Biochemist: This site mixes greasy side chains with exposed backbone and a few charges, so a binder has to cover the nonpolar surface without stranding polar groups. The target is a putative transcriptional regulator from Chromatiaceae.

Target sequence: MKPTYRLVRLAEGMGRTGLGRSAFYAAISDGFLPKPVKLGRASAWPEHELDSVVAAMIRGDSPELLRDLVRRLHAERAHCGRDIAMPG

Starting binder: ESEEEEEEEIEEEIEESLERIRRAAEAGGRYGEAAARRLELARRQKRIARELRERGGPADRVLLRWRLLTMRRVNRELLRAIDQ

Predicted complex (target, then binder):
């Protein structure tokens, strides 16, 4: 059975990471969180991607490992048969 | 309060909560193994936090704050479970 992606919006993403709005977007800009998927004008994040990064934070992964994880999560979007488009 | 003062308060809470978690690990009861595991991860998290503080770049500062918030949350969740 193919997994069903759940997308979360900014408020829930902030709650899951514990970050405020400006820090959340700073983390995306610095490569520590995945970029949003655009749903029209709205931004959303795959739930499993945020959970993966939070788990890495809890494990104490280095900054390099976090950026590697985010890069891998982005690459996996392309492999999922284009179910989720990366925003540009 | 300034961000620097808030971070100092977060760090103080982390140390207080880790001391309580250490006592739970020593007691060995229902949560002894979970507490011991948390202390091991906390040691790794603290090492990374020190490295980020020493580097001090803009991205390092963002990640440092996030790691402190993460440590506080994990400690709070564990202590909440222990205190039930």
């Amino acid at each position: 059975m193919k997994p069903t992606y759940r997308l979360v919006r900014l408020a829930e993403g902030m709650g899951r990471t514990g970050l405020g709005r400006s820090a959340f977007y700073a983390a995306i800009s610095d490569g520590f969180l995945p970029k949003p998927v655009k749903l029209g004008r709205a931004s959303a994040w795959p739930e499993h991607e945020l959970d993966s990064v939070v788990a890495a934070m809890i494990r104490g992964d280095s900054p390099e490992l976090l950026r590697d994880l985010v890069r891998r999560l982005h690459a996996e979007r392309a492999h999922c048969g284009r179910d989720i488009a990366m925003p540009g | 309060e300034s961000e620097e003062e808030e971070e100092e308060e977060i760090e103080e809470e982390i140390e207080e909560s880790l001391e309580r978690i250490r006592r739970a690990a020593e007691a060995g009861g229902r949560y002894g193994e979970a507490a011991a595991r948390r202390l091991e991860l906390a040691r790794r998290q603290k090492r990374i936090a020190r490295e980020l503080r020493e580097r001090g770049g803009p991205a390092d500062r963002v990640l440092l704050r996030w790691r402190l918030l993460t440590m506080r949350r994990v400690n709070r969740e564990l202590l909440r479970a222990i205190d039930q």

Structural biologist: The binder meets it with its second and third helices. All the structures and outcomes here are computed, not measured. Each design is compared with the reference, the best one so far.

Biochemist: Would the binder's Ile48Ser variant bind less well than the starting design?

Structural biologist: Yes, less well, by prediction. Ile48, on the second helix, only grazes target Gly60, Ser62 and Pro63. Serine grazes Gly60 and Asp61, and binder Gln45 loses its hydrogen bond to the target's Met57 backbone. Serine may be too short to support this region.

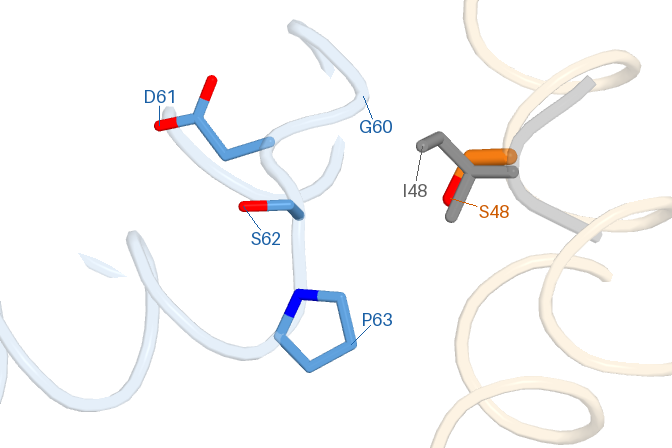
Ile48Ser near target Gly60 to Pro63, with the old side chain gray, the new one orange and target residues blue. In every panel, a dashed line is a polar contact in that particular model; some don't hold up in repeat predictions, and the text doesn't count them.

Biochemist: Is Arg67Tyr, on the binder's third helix, favourable or unfavourable?

Structural biologist: Favourable in the prediction, and it becomes the reference. Like arginine, tyrosine lies against target Met57 and hydrogen-bonds to the Asp61 backbone, but it also reaches Leu66. The ring plausibly suits this nonpolar patch better than a charge, although neighbouring contacts shift too.

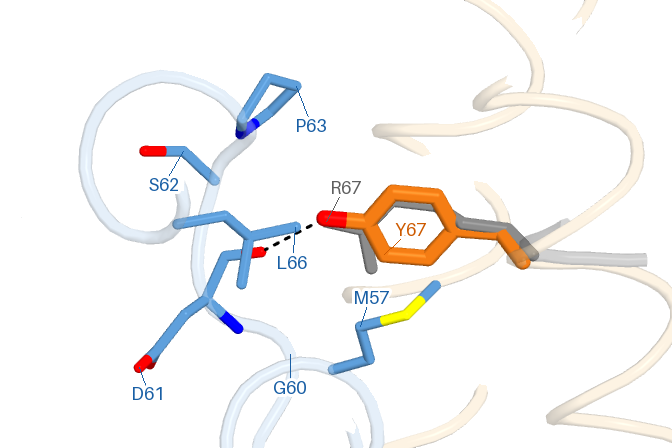
Arg67Tyr beside target Met57, Asp61 and Leu66.

Biochemist: What happens to binding with Tyr67Trp?

Structural biologist: It is predicted to fall. Tryptophan keeps the contacts with target Met57 and Leu66 but loses the hydrogen bond to Asp61. The bulkier ring may also fit less comfortably.

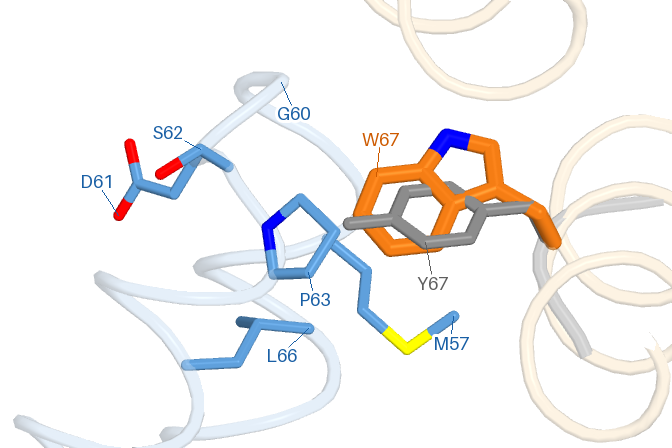
Tyr67Trp beside target Met57, Asp61 and Leu66.

Biochemist: Would Trp66His bind less well than the reference?

Structural biologist: Yes, far less well, the prediction says. Binder Trp66, on the third helix, nestles among target Thr17, Leu19, Phe32, Leu33, Val53 and Met57, and hydrogen-bonds to the Thr17 backbone. Histidine yields no reliable model of the complex, probably being too small and polar for this pocket.

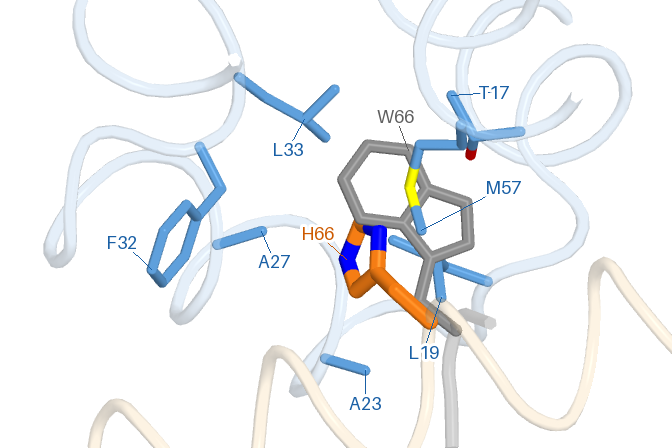
Trp66His among target Thr17, Leu19, Phe32, Leu33 and Met57.

Biochemist: Does Arg44Phe, on the second helix, help or hurt?

Structural biologist: It is predicted to hurt badly. Binder Arg44 hydrogen-bonds to the target's Arg59 backbone and rests on Gly60. With phenylalanine, the binder cannot be placed with confidence. A rigid, nonpolar ring seems a poor match for exposed backbone.

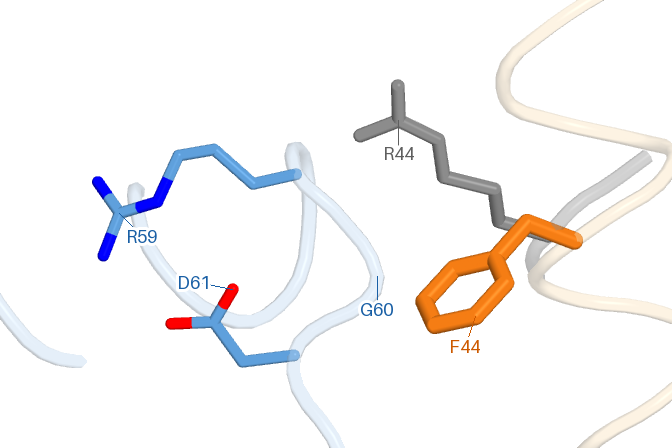
Arg44Phe near target Arg59, Gly60 and Asp61.

Biochemist: What does Leu69Phe do to binding?

Structural biologist: It likely goes down, as modelled. Both side chains sit on the binder's third helix and only brush target Gly18 and Leu19, so the contacts don't explain the drop.

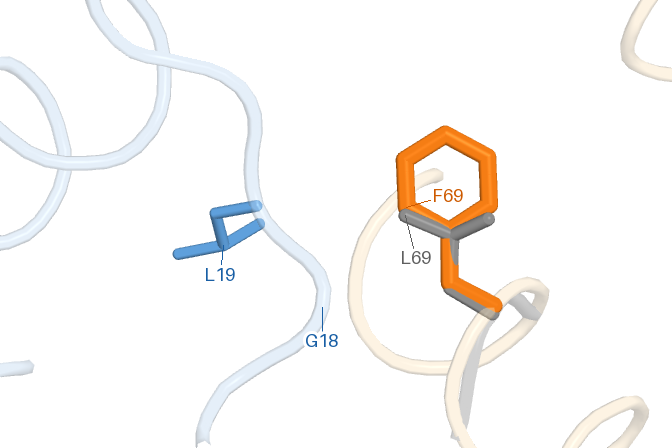
Leu69Phe near target Gly18 and Leu19.

Biochemist: Would Leu52Asp weaken binding?

Structural biologist: Yes, the predicted loss is large. Leu52, on the binder's second helix, leans on target Pro63, and the aspartate variant has no dependable bound arrangement. Burying a carboxylate against proline would be costly, and aspartate may also destabilise the helix.

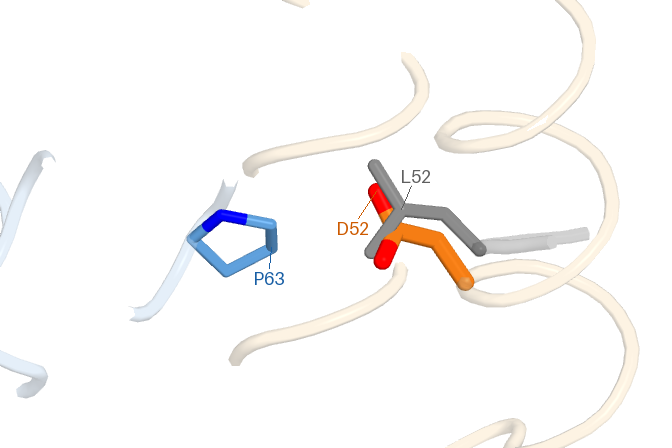
Leu52Asp beside target Pro63.

Biochemist: Is Trp66Met favourable or unfavourable?

Structural biologist: Strongly unfavourable, by prediction. Methionine still touches target Leu19, Phe32, Leu33 and Met57, but loses Val53 and Thr17, hydrogen bond included. Taken with histidine, this suggests that the pocket wants tryptophan's broad ring and its NH, and that greasiness alone falls short.

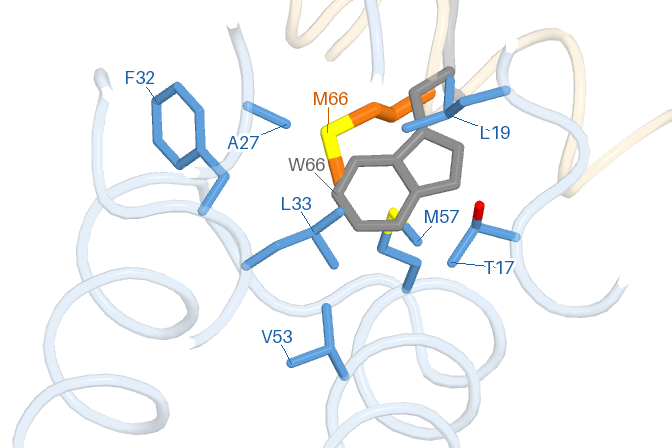
Trp66Met among target Thr17, Leu19, Phe32, Leu33, Val53 and Met57.

Biochemist: What happens with Leu69Met?

Structural biologist: Predicted binding stays put, so leucine remains. Methionine likewise just skims target Gly18 and Leu19. This edge position may accept a flexible chain more readily than a rigid ring.

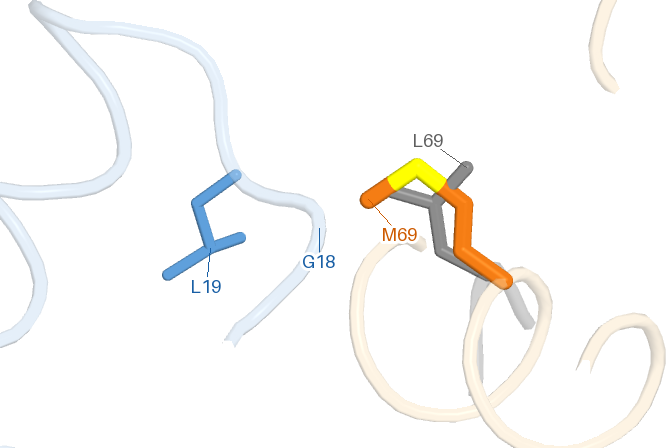
Leu69Met near target Gly18 and Leu19.

Biochemist: Would Gln45Asp bind less well than the reference?

Structural biologist: Yes, it is expected to be far weaker. Gln45, on the binder's second helix, hydrogen-bonds to the target's Met57 backbone, and aspartate leaves no trustworthy complex. The target helix ends here, presumably exposing carbonyl oxygens, which an amide can donate to but a carboxylate would repel.

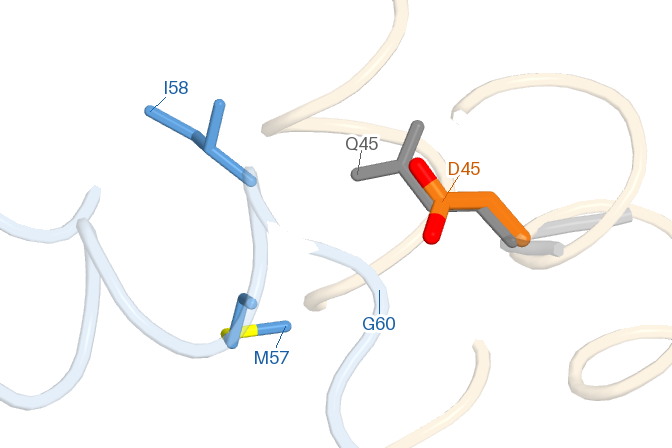
Gln45Asp, laid onto the earlier design's pose, near target Met57, Ile58 and Gly60.

Biochemist: Is Ile48Asn a help or a hindrance?

Structural biologist: Neither; it looks neutral in the prediction. Binder Ile48 now rests against target Pro63. Asparagine keeps that contact and adds hydrogen bonds to the Gly60 and Asp61 backbone, which perhaps only repay the cost of shedding water. Unlike serine, it still reaches the proline. Isoleucine stays.

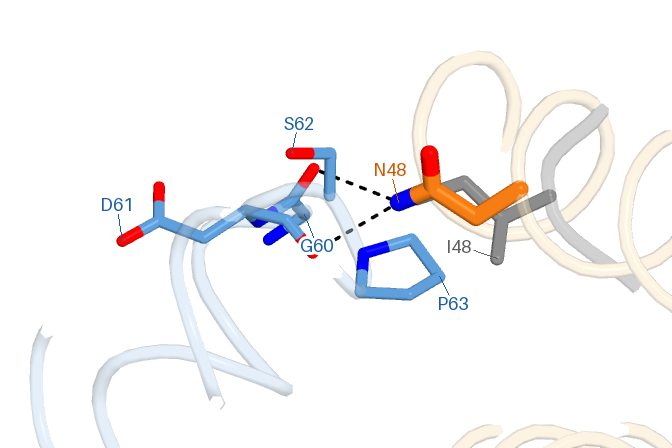
Ile48Asn beside target Gly60, Asp61 and Pro63.

Biochemist: What becomes of binding with Tyr67Leu?

Structural biologist: The computed binding hardly moves. Leucine keeps target Met57 but gives up Leu66 and the Asp61 hydrogen bond. Meanwhile binder Leu63 regains target Leu66, and binder Gln45 bonds to the Ile58 backbone, possibly compensating. So the missing hydrogen bond alone is unlikely to explain tryptophan's result here. Tyrosine stays.

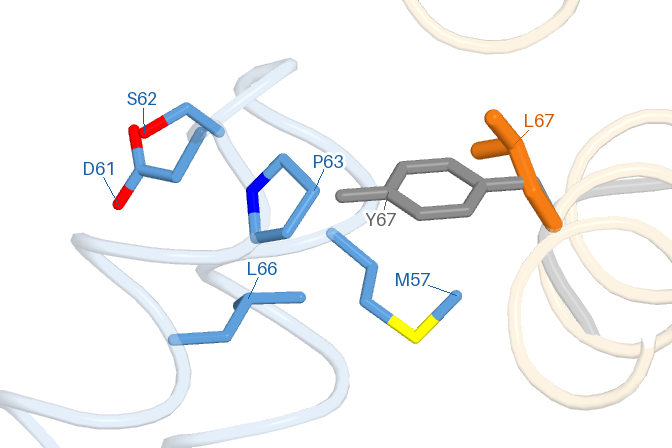
Tyr67Leu beside target Met57, Asp61 and Leu66.

Biochemist: Would Leu41Tyr, on the second helix, bind less well?

Structural biologist: No, it is predicted to bind better, and becomes the reference. Binder Leu41 touches target Arg59, whereas tyrosine spans both Ile58 and Arg59. Binder Gln45 also recovers its hydrogen bond to the Ile58 backbone. Reaching that isoleucine may be what matters.

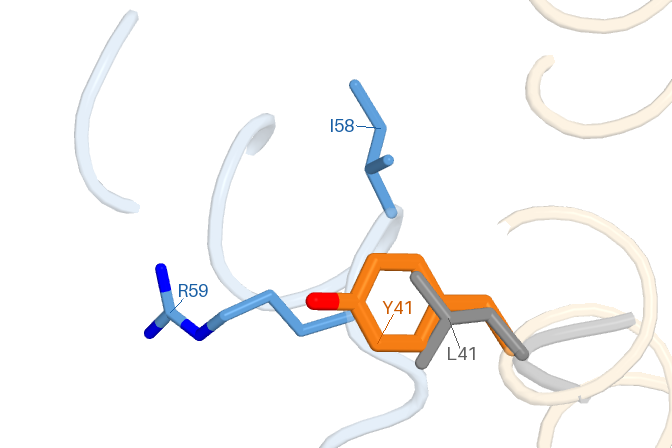
Leu41Tyr beside target Ile58 and Arg59.

Biochemist: Is Tyr41Glu favourable or unfavourable?

Structural biologist: Neither, as modelled, so tyrosine stays. Glutamate loses its contact with target Arg59 but keeps Ile58, while binder Gln45 trades its Ile58 hydrogen bond for nonpolar contact. A ring appears optional if the side chain reaches Ile58.

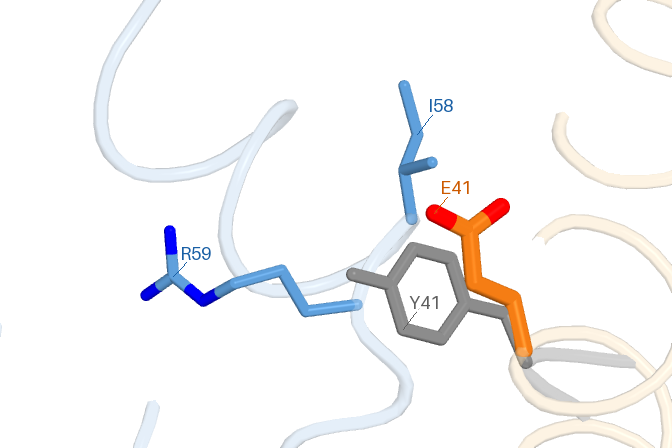
Tyr41Glu near target Ile58 and Arg59.

Biochemist: What happens to binding with Arg44Lys?

Structural biologist: It is expected to hold steady, and arginine stays. Lysine rests on target Gly60 without the hydrogen bond to Arg59. That bond therefore seems dispensable, and phenylalanine's trouble more likely lies in its shape or lack of charge.

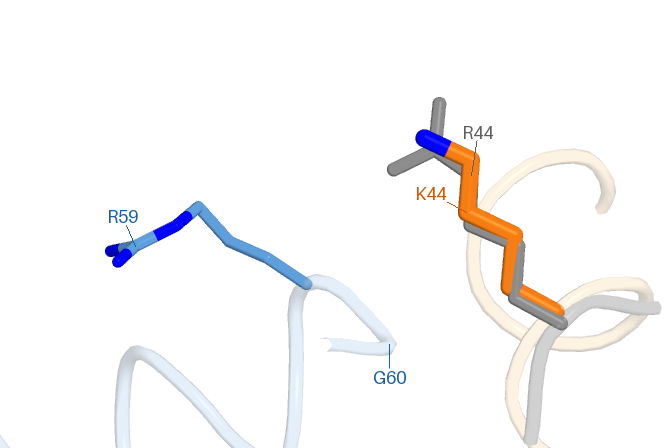
Arg44Lys near target Arg59 and Gly60.

Biochemist: Would Val62Arg bind less well than the reference?

Structural biologist: No, predicted binding improves, and this is the new reference. Val62, on the binder's third helix, touches target Ala26. Arginine exchanges that for a salt bridge with target Asp30. At the rim, where charges can stay partly hydrated, the pairing plausibly outweighs a small nonpolar contact.

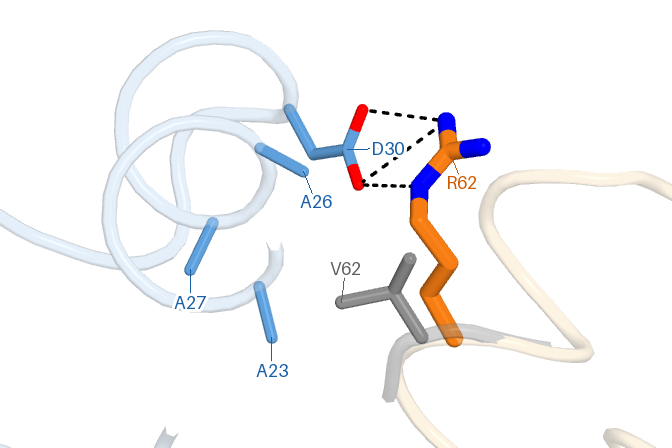
Val62Arg near target Ala26 and Asp30.

Biochemist: Does Gln45Asn help or hurt?

Structural biologist: Neither, by prediction, so glutamine stays. Glutamine bonds to the target's Met57 backbone and lies against Ile58, while asparagine bonds to the backbone of both. Asparagine is about aspartate's size, so charge and the missing donor, more than length, probably explain aspartate's result.

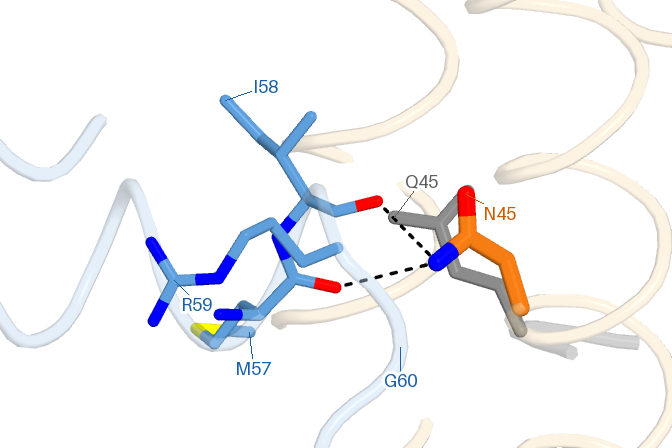
Gln45Asn beside target Met57 and Ile58.

Biochemist: What does Tyr41Trp do to binding?

Structural biologist: It likely stays put, as computed, and tyrosine is kept. Tryptophan covers the same target residues, Ile58 and Arg59, so the larger ring appears to add nothing.

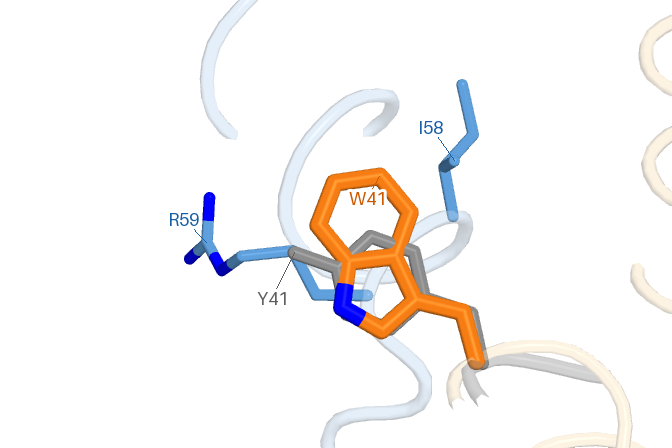
Tyr41Trp beside target Ile58 and Arg59.

Biochemist: Which design comes out best overall?

Structural biologist: Leu41Tyr/Val62Arg/Arg67Tyr. It is predicted to bind far better than the starting design, with a confidently modelled interface.

Final binder: ESEEEEEEEIEEEIEESLERIRRAAEAGGRYGEAAARRLEYARRQKRIARELRERGGPADRRLLRWYLLTMRRVNRELLRAIDQ

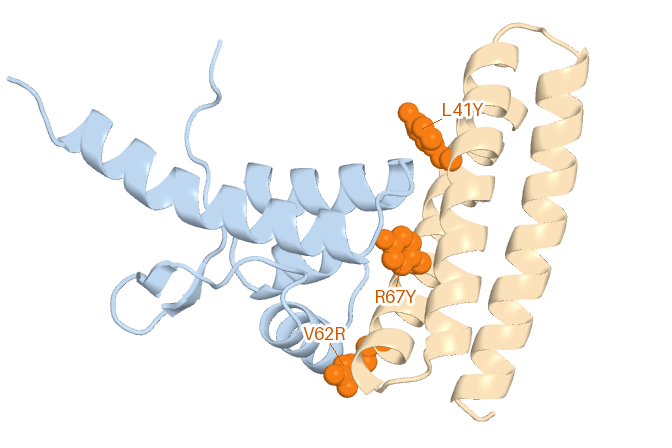
The final complex, with the target pale blue, the binder pale orange and the side chains that differ from the start as orange spheres.

Biochemist: So what does this target want from a binder?

Structural biologist: The predictions favour tryptophan at binder position 66, filling the nonpolar pocket and bonding to the target's Thr17 backbone. Beside it, they favour tyrosine or leucine at 67 over target Met57, and arginine at 62 to pair with target Asp30.

On the binder's second helix, they favour an amide at 45 for the target's Met57 backbone, and arginine or lysine at 44 over target Gly60. Position 41 does well with tyrosine, tryptophan or glutamate, all reaching target Ile58. Isoleucine or asparagine at 48 and leucine at 52 suit the surface around target Pro63.

The largest predicted penalties come from histidine or methionine at binder position 66, aspartate at 45 or 52, and phenylalanine at 44. The predictions also disfavour serine at 48, tryptophan at 67 and phenylalanine at 69.